The target is a LexA family protein from Sporomusa, possibly just one domain of it. The binder is an antibody Fv.

Target: MSKLSEIFTYLCEYPHSYSPSIREIGKAVGFHSSSTVHAYLQRLENQGFIKRQPGCPRCISVIRHK

Starting design: VH: EVHLQQSGPELVKPGASVKMSCKTSGYDFNEFAIHWMKQSHGKSLEWIGGIDLRKDEITYNQKFKVRATLTVGRSSSTAYMDLRSLTSEDSAVYYCVRSNKYTLNALNVWGAGTTVTVSS VL: DIVLTQSPGSLTVSLGQRATISCRASESLLDKGKNYLHWYQQKPGQSPKLLIYRATRLLFGIPARFNGSGSGTDFALTINPVEADDVATYFCQQAKKKPYTFGGGTKLEIK

Folding the sequences together gives this model.
């Protein structure tokens, strides 16, 4: 299972109305570095699976297409 | 990438023991659970037991509790299963599998399996 | 232990048709609004692969032609349309109560 899939699944299953922080994502998927988490979030955003707001660390939206 | 590397095949005599390994990579070993599964040829899977590494908690399927021992090497990120007093019924593929709580303990990362053959 | 009964044991369909696999649990898998039922695909000579978690949640990267449904004690996996790559054995599995248990499997074949 790819790290990309791990992060996306965690985002989908986060139990709050706000998104997890970078720190929470890293811990949940077992990454040591926030720069690694940022890189995977950028890849998910580039592929159209999430949307983020600059300056809002808890504003990650999962984009669900049919 | 998250990967579970299992030790090679084992050919053993009845009554012997086998200790197999599962070396993990690509994630923080101490934050997840590792489970062991048995699959006899052409059959379904049986859960042998698991270690929740975050809670340092071991649970066994009662069917296997007497003959199976689960251990870990935290510094080597490796899980082990020792299976004792083997019979022909223990010939199977044994999988190590990682789960996580955010998918309600779905078994999302599987090793390739260790084949154990108990000679008659 | 929670018993999972899959039906049918084997299933042969034509390419492009719908395949439906049933899983029935001996007690409810629902806890706090969530179903502890997962589906796996195992191709010959390979490890099982997670397809669907929480009864209905499609894992990232799994084709949309796979669909999970049901709640409580009655669950189904639907493949529509069936493709050649879907030849495999499918298992349901519960993670509500230890020991975790699996259904007996359903072998899907193409005629």
């Amino acid at each position: 299972m790819s790290k990309l899939s791990e992060i996306f699944t965690y985002l989908c299953e986060y139990p709050h109305s706000y998104s997890p922080s970078i720190r929470e994502i890293g811990k949940a998927v077992g990454f040591h570095s926030s720069s690694t988490v940022h890189a995977y979030l950028q890849r998910l955003e580039n592929q159209g699976f999430i949307k983020r707001q600059p300056g809002c660390p808890r504003c990650i939206s999962v984009i669900r297409h049919k | 990438e998250v990967h579970l590397q299992q030790s090679g095949p084992e050919l053993v005599k009845p009554g012997a023991s086998v200790k197999m390994s599962c070396k993990t990579s690509g994630y923080d070993f101490n934050e997840f659970a590792i489970h062991w599964m048995k699959q006899s040829h052409g059959k379904s899977l049986e859960w042998i037991g698991g270690i929740d590494l975050r809670k340092d908690e071991i649970t066994y399927n009662q069917k296997f509790k007497v003959r199976a021992t689960l251990t870990v090497g935290r510094s080597s990120s490796t899980a082990y299963m020792d299976l004792r007093s083997l019979t022909s019924e223990d010939s199977a593929v044994y999988y190590c599998v990682r789960s996580n709580k955010y998918t309600l303990n779905a078994l999302n990362v599987w090793g390739a399996g260790t084949t154990v053959t108990v000679s008659s | 232990d929670i018993v999972l009964t899959q039906s049918p044991g084997s299933l042969t369909v034509s390419l492009g048709q719908r395949a439906t696999i049933s899983c029935r649990a001996s007690e409810s898998l629902l806890d706090k609004g969530k179903n502890y039922l997962h589906w796996y695909q195992q191709k010959p000579g390979q490890s099982p692969k997670l397809l669907i978690y929480r009864a209905t949640r499609l894992l990232f990267g799994i084709p949309a032609r796979f669909n999970g449904s049901g709640s409580g004690t009655d669950f189904a996996l639907t493949i529509n349309p069936v493709e050649a790559d879907d030849v495999a054995t499918y298992f349901c599995q519960q993670a509500k109560k230890k020991p975790y248990t699996f259904g007996g499997g359903t072998k899907l074949e193409i005629k």

The site is largely helical, taking in much of Met1 to Glu13, Lys27 to Gly30, Leu44 and Phe49. Binder residues are marked VH or VL and numbered sequentially along each chain; unmarked residues are the target's. All structures and binding outcomes here are computed, not measured. Each mutant is made from, and compared with, the best design so far.

## Mutant 1

Q: VH Asp28 hydrogen-bonds to Gly30 through its backbone, VH Arg98 pairs with Glu6, and VL Phe60 rests against Leu4, Ser5, Phe8, Leu44 and Phe49. Is predicted binding gained or reduced with VH D28E, VH R98K and VL F60Y?

A: Greatly reduced, with no reliable pose. The added hydroxyl may suit that greasy patch poorly, though any of the edits could be responsible.

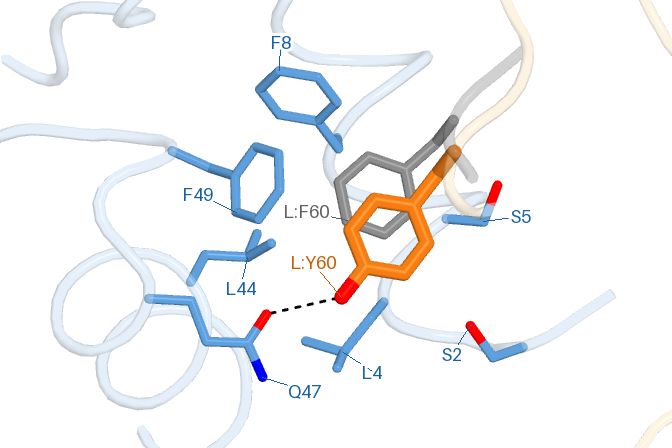
VL F60Y beside Leu4, Phe8, Leu44 and Phe49, with the old side chain gray, the new orange and the target's residues blue. Only one of the repeated predictions is pictured each time, with dashes for its possible hydrogen bonds; some don't hold up in repeat predictions, and the text doesn't count them.

## Mutant 2

Q: VH Asp28 touches Gly30 and His32, VH Phe32 touches Val29 and Gly30, and VH Asn108 touches Met1. Are VH D28T, F32R and N108D predicted to be enhancing, neutral or detrimental?

A: Enhancing, and all three are kept. VH Arg32 forms a salt bridge with Glu6 and hydrogen-bonds to the Ala28 backbone, plausibly outweighing the lost packing. VH Thr28 only grazes Gly30, and VH Asp108 stays against Met1.

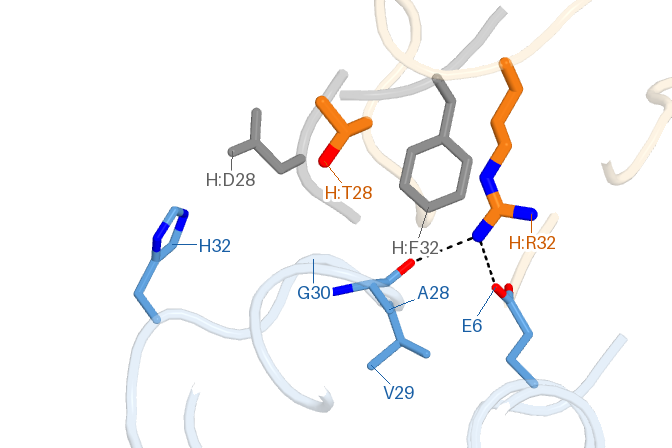
VH F32R and D28T near Glu6, Ala28, Val29 and Gly30.

## Mutant 3

Q: VH Tyr102 lies against Tyr10 and Ala28, VL Leu59 touches Met1, and VL Leu58 has no steady contact. Do VH Y102F, VL L58N and VL L59G weaken the modelled hold?

A: Yes, severely; no convincing complex emerges. Losing a hydroxyl and two leucines in one step leaves the cause unclear.

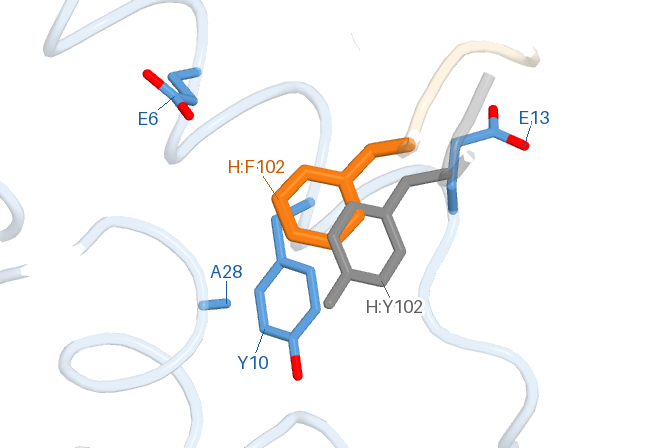
VH Y102F near Tyr10 and Ala28.

## Mutant 4

Q: VH Tyr102 bridges Tyr10 and Ala28, while VH Glu31 and VL Leu58 make no lasting contact. Are VH E31M, VH Y102H and VL L58G favourable or unfavourable for predicted binding?

A: Unfavourable. VH His102 keeps Tyr10 but loses Ala28, perhaps because its ring is smaller. The other two positions remain out of contact.

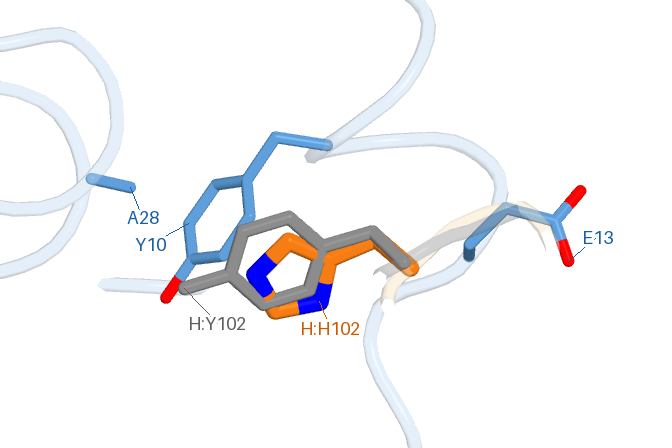
VH Y102H near Tyr10 and Ala28.

## Mutant 5

Q: The VH Gly26 backbone hydrogen-bonds to Lys3, VL Arg54 pairs with Glu13, and VL Phe60 covers the patch around Phe8. Could VH G26D, VL R54F and VL F60V cost some predicted grip?

A: Yes, a great deal, leaving no dependable pose. Phenylalanine cannot form the salt bridge, and valine probably covers too little of the patch.

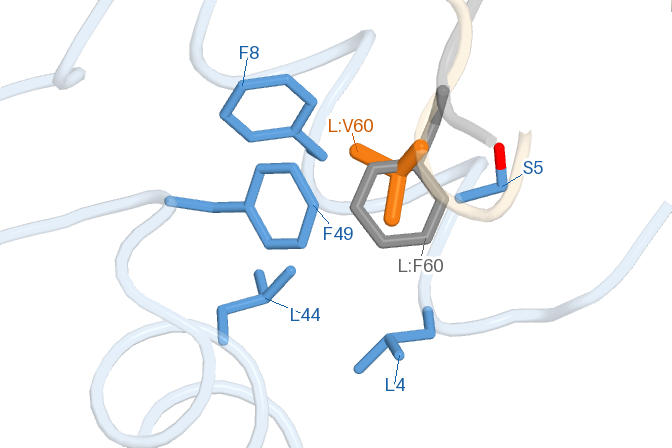
VL F60V near Leu4, Phe8, Leu44 and Phe49.

## Mutant 6

Q: VH Thr28 brushes Gly30, and VL Arg57 pairs with Glu13 close to the like-charged Arg64. Is computed binding gained or reduced with VH T28Q and VL R57K?

A: Reduced. Yet VH Gln28 sits against Gly30 and VL Lys57 keeps the salt bridge, so the contacts do not explain it.

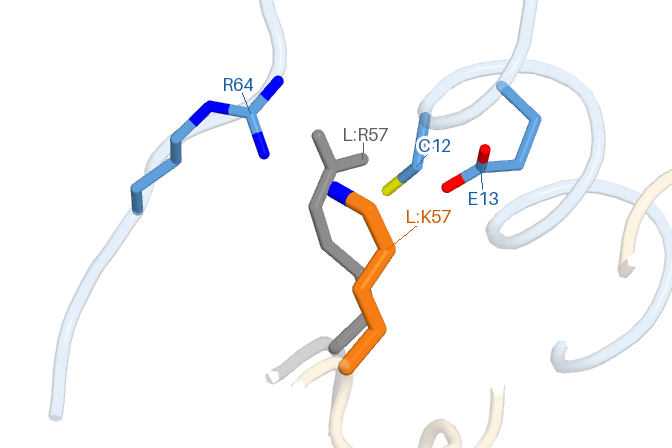
VL R57K near Glu13 and Arg64.

## Mutant 7

Q: The framework residue VL Tyr53 presses against Thr9 and Glu13 and hydrogen-bonds to the latter. Is the expected effect of VL Y53R enhancing, neutral or detrimental?

A: Strongly detrimental; this edit alone leaves no trustworthy pose. Although arginine complements Glu13 in charge, the spot seems to need tyrosine's shape and hydrogen bond.

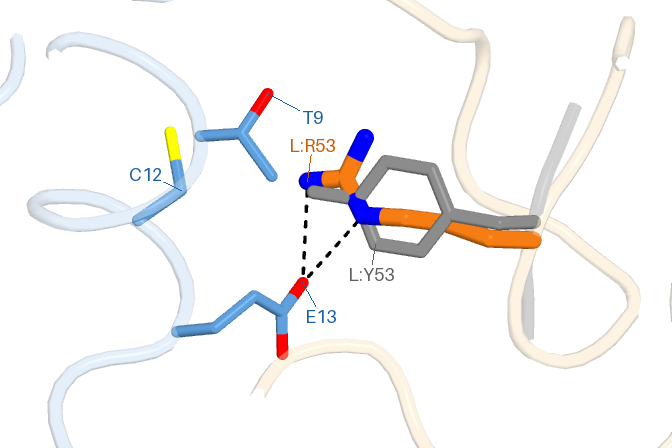
VL Y53R near Thr9 and Glu13.

## Mutant 8

Q: VH Tyr27 skims Lys3, VH Tyr102 meets Tyr10 and Ala28, and VL Leu59 meets Met1. Do VH Y27K, VH Y102G and VL L59R reduce the predicted hold?

A: Yes, sharply, and the pose becomes uncertain. Glycine offers Tyr10 no side chain, and the new positive charges may also hurt.

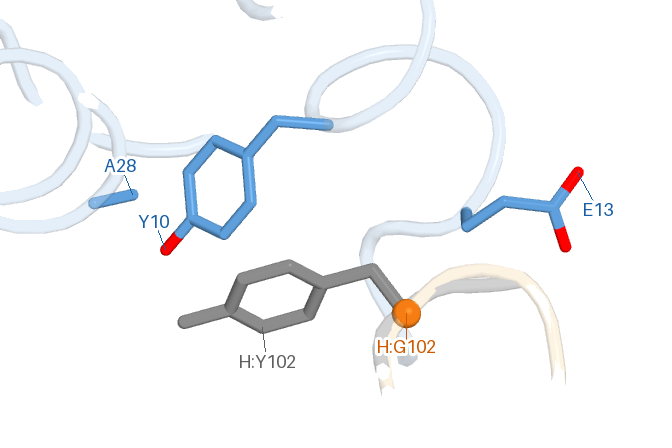
VH Y102G, laid onto the earlier design's pose, near Tyr10 and Ala28.

## Mutant 9

Q: VH Asp56 has no steady contact, VH Tyr102 touches Tyr10 and Ala28, and VL Arg54 pairs with Glu13. Are VH D56G, VH Y102W and VL R54K predicted to be favourable or unfavourable?

A: Favourable, and all three carry forward. VH Trp102 keeps both partners, VL Lys54 keeps the salt bridge, and VH Gly56 stays out of contact. The broader ring may pack better, but no edit is tested alone.

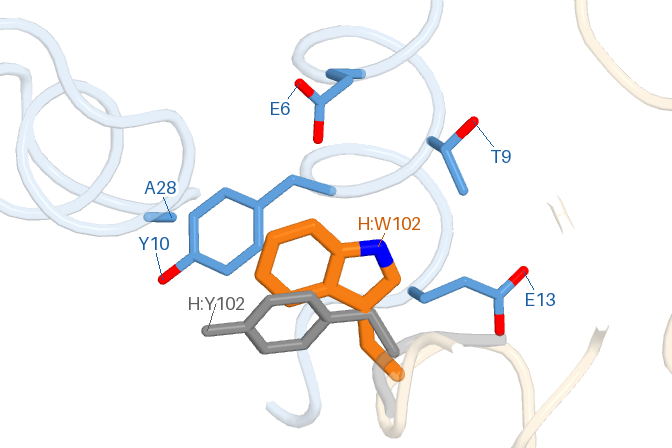
VH Y102W near Thr9, Tyr10, Glu13 and Ala28.

## Mutant 10

Q: VH Gly26 hydrogen-bonds to Lys3, VH Asp108 touches Met1, and VL Tyr53 engages Thr9 and Glu13. Could VH G26S, VH D108S and VL Y53W loosen the modelled grip?

A: Yes, drastically, with no credible pose. Tryptophan is bulkier and lacks tyrosine's hydroxyl, which may matter, though the serines could contribute.

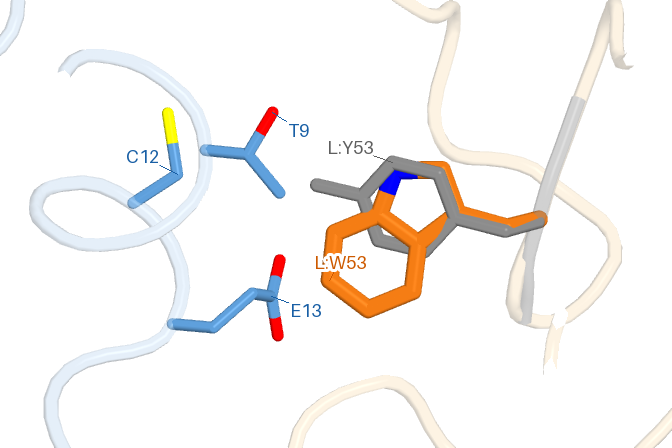
VL Y53W, laid onto the earlier design's pose, near Thr9 and Glu13.

## Mutant 11

Q: VH Trp102 rests on Tyr10 and Ala28, while VL Tyr53 and VL Lys54 both hold Glu13. Is predicted binding gained or reduced with VH W102V, VL Y53H and VL K54H?

A: Much reduced, and no clear pose forms. Valine offers less surface, and mostly uncharged histidines probably serve Glu13 poorly.

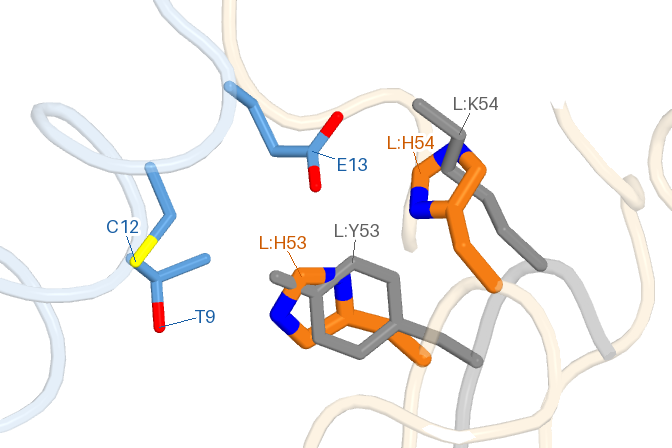
VL Y53H and K54H near Thr9 and Glu13.

## Mutant 12

Q: VH Arg32 links Glu6 and the Ala28 backbone, and VH Asp108 touches Met1. Are VH R32F and D108A expected to be enhancing, neutral or detrimental?

A: Heavily detrimental. VH Phe32 settles on Val29 and VH Ala108 still touches Met1, but both arginine bonds vanish, as does a backbone hydrogen bond between VH Val2 and Met1. Packing apparently cannot replace these polar links.

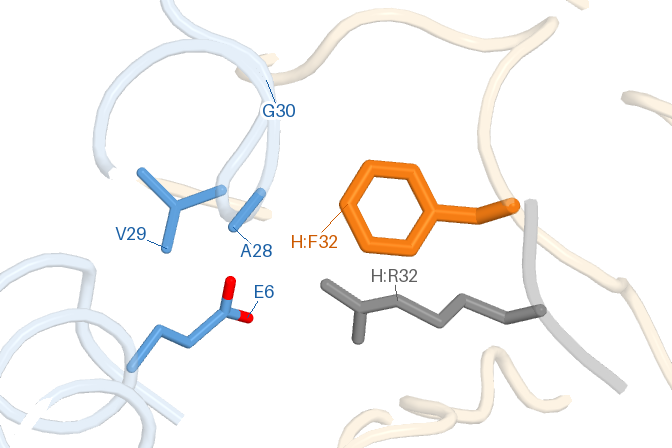
VH R32F near Glu6, Ala28 and Val29.

## Mutant 13

Q: VH Gly26 reaches Lys3 through its backbone alone. Does VH G26D reduce the computed hold?

A: No, the predicted hold becomes firmer, and the edit stays. VH Asp26 forms a salt bridge with Lys3, which seems to outweigh sitting near the like-charged Glu6. This suggests that the VL edits caused the loss in mutant 5.

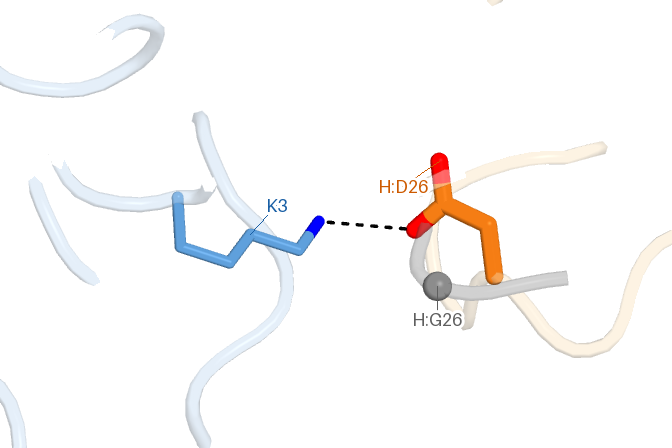
VH G26D beside Lys3.

## Mutant 14

Q: VH Tyr27 now grazes Gly30 and His32, and VH Lys101 has no steady contact. Are VH Y27A and K101R favourable or unfavourable for modelled binding?

A: Favourable, and both are kept. VH Ala27 just reaches Gly30, VH Arg101 stays out of contact, and VL Leu59 regains a touch on Met1 lost in the previous mutant. These small shifts do not clearly explain the gain.

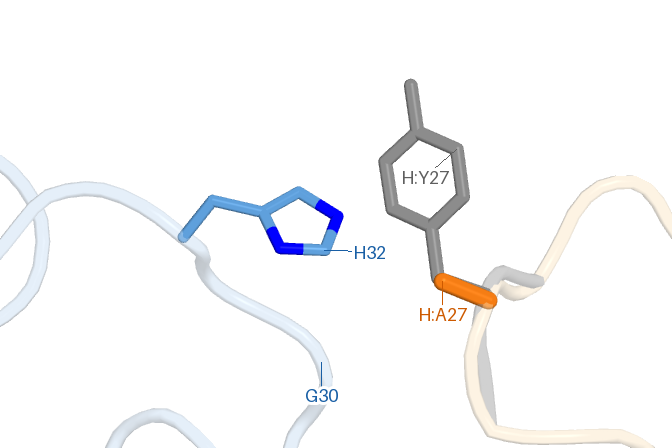
VH Y27A near Gly30 and His32.

## Mutant 15

Q: VH Ile34, VL Leu30 and VL Gly33 make no lasting target contact. Could VH I34M, VL L30D and VL G33K cost some predicted grip?

A: No, it stays about the same, and the edits are not kept. The new residues also miss the target, probably explaining the indifference, although VH Val2 slips off Lys3.

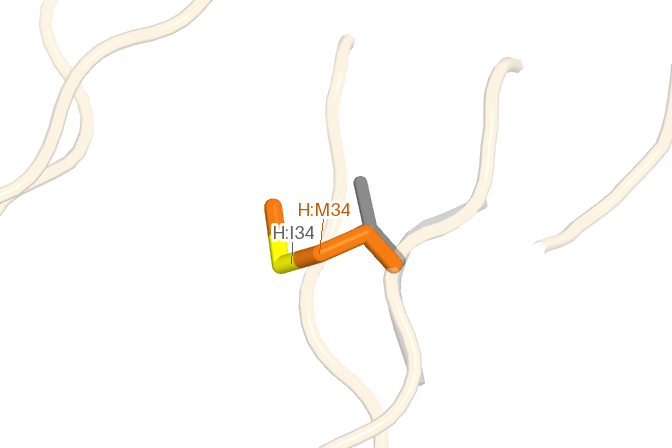
VH I34M, with no target residue close enough to draw.

## Mutant 16

Q: VH Asp26 pairs with Lys3, VH Arg32 with Glu6, and VH Asp108 touches Met1. Is expected binding gained or reduced with VH D26N, R32L and D108E?

A: Greatly reduced. VH Asn26 only brushes the target, VH Leu32 loses steady contact, and VH Glu108 remains on Met1. Losing two salt bridges is the likely cause.

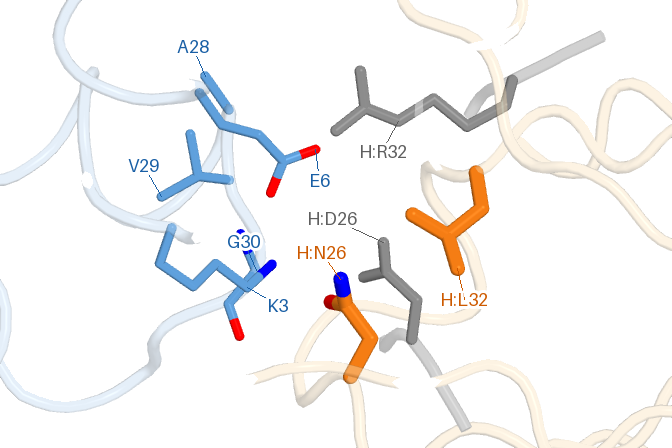
VH D26N and R32L near Lys3, Glu6 and Ala28.

## What the target wants

The best design overall is mutant 14, with a confidently modelled interface and far better predicted binding than the start. It carries VH G26D, Y27A, D28T, F32R, D56G, K101R, Y102W and N108D, plus VL R54K.

Final design: VH: EVHLQQSGPELVKPGASVKMSCKTSDATFNERAIHWMKQSHGKSLEWIGGIDLRKGEITYNQKFKVRATLTVGRSSSTAYMDLRSLTSEDSAVYYCVRSNRWTLNALDVWGAGTTVTVSS VL: DIVLTQSPGSLTVSLGQRATISCRASESLLDKGKNYLHWYQQKPGQSPKLLIYKATRLLFGIPARFNGSGSGTDFALTINPVEADDVATYFCQQAKKKPYTFGGGTKLEIK

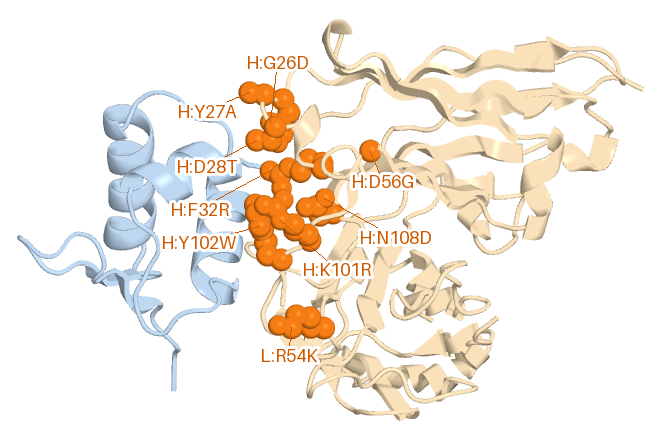
The final complex, with the target pale blue, the binder pale orange and the changed side chains as orange spheres.

The predictions favour matched charges: aspartate at VH 26 for Lys3, arginines at VH 32 and 98 for Glu6, and lysine at VL 54 with arginine at VL 57 for Glu13. They also favour three aromatic anchors: tyrosine at VL 53 on Thr9 and Glu13, tryptophan at VH 102 on Tyr10 and Ala28, and phenylalanine at VL 60 on the hydrophobic patch around Phe8. VH Val2, VH Asp108 and VL Leu59 surround Met1.

They argue against replacing VL Tyr53, even with a charge that suits Glu13, and against shrinking the aromatic anchors or neutralising the salt bridges. Only VH G26D and VL Y53R are tested alone, so the other preferences are inferred from grouped edits.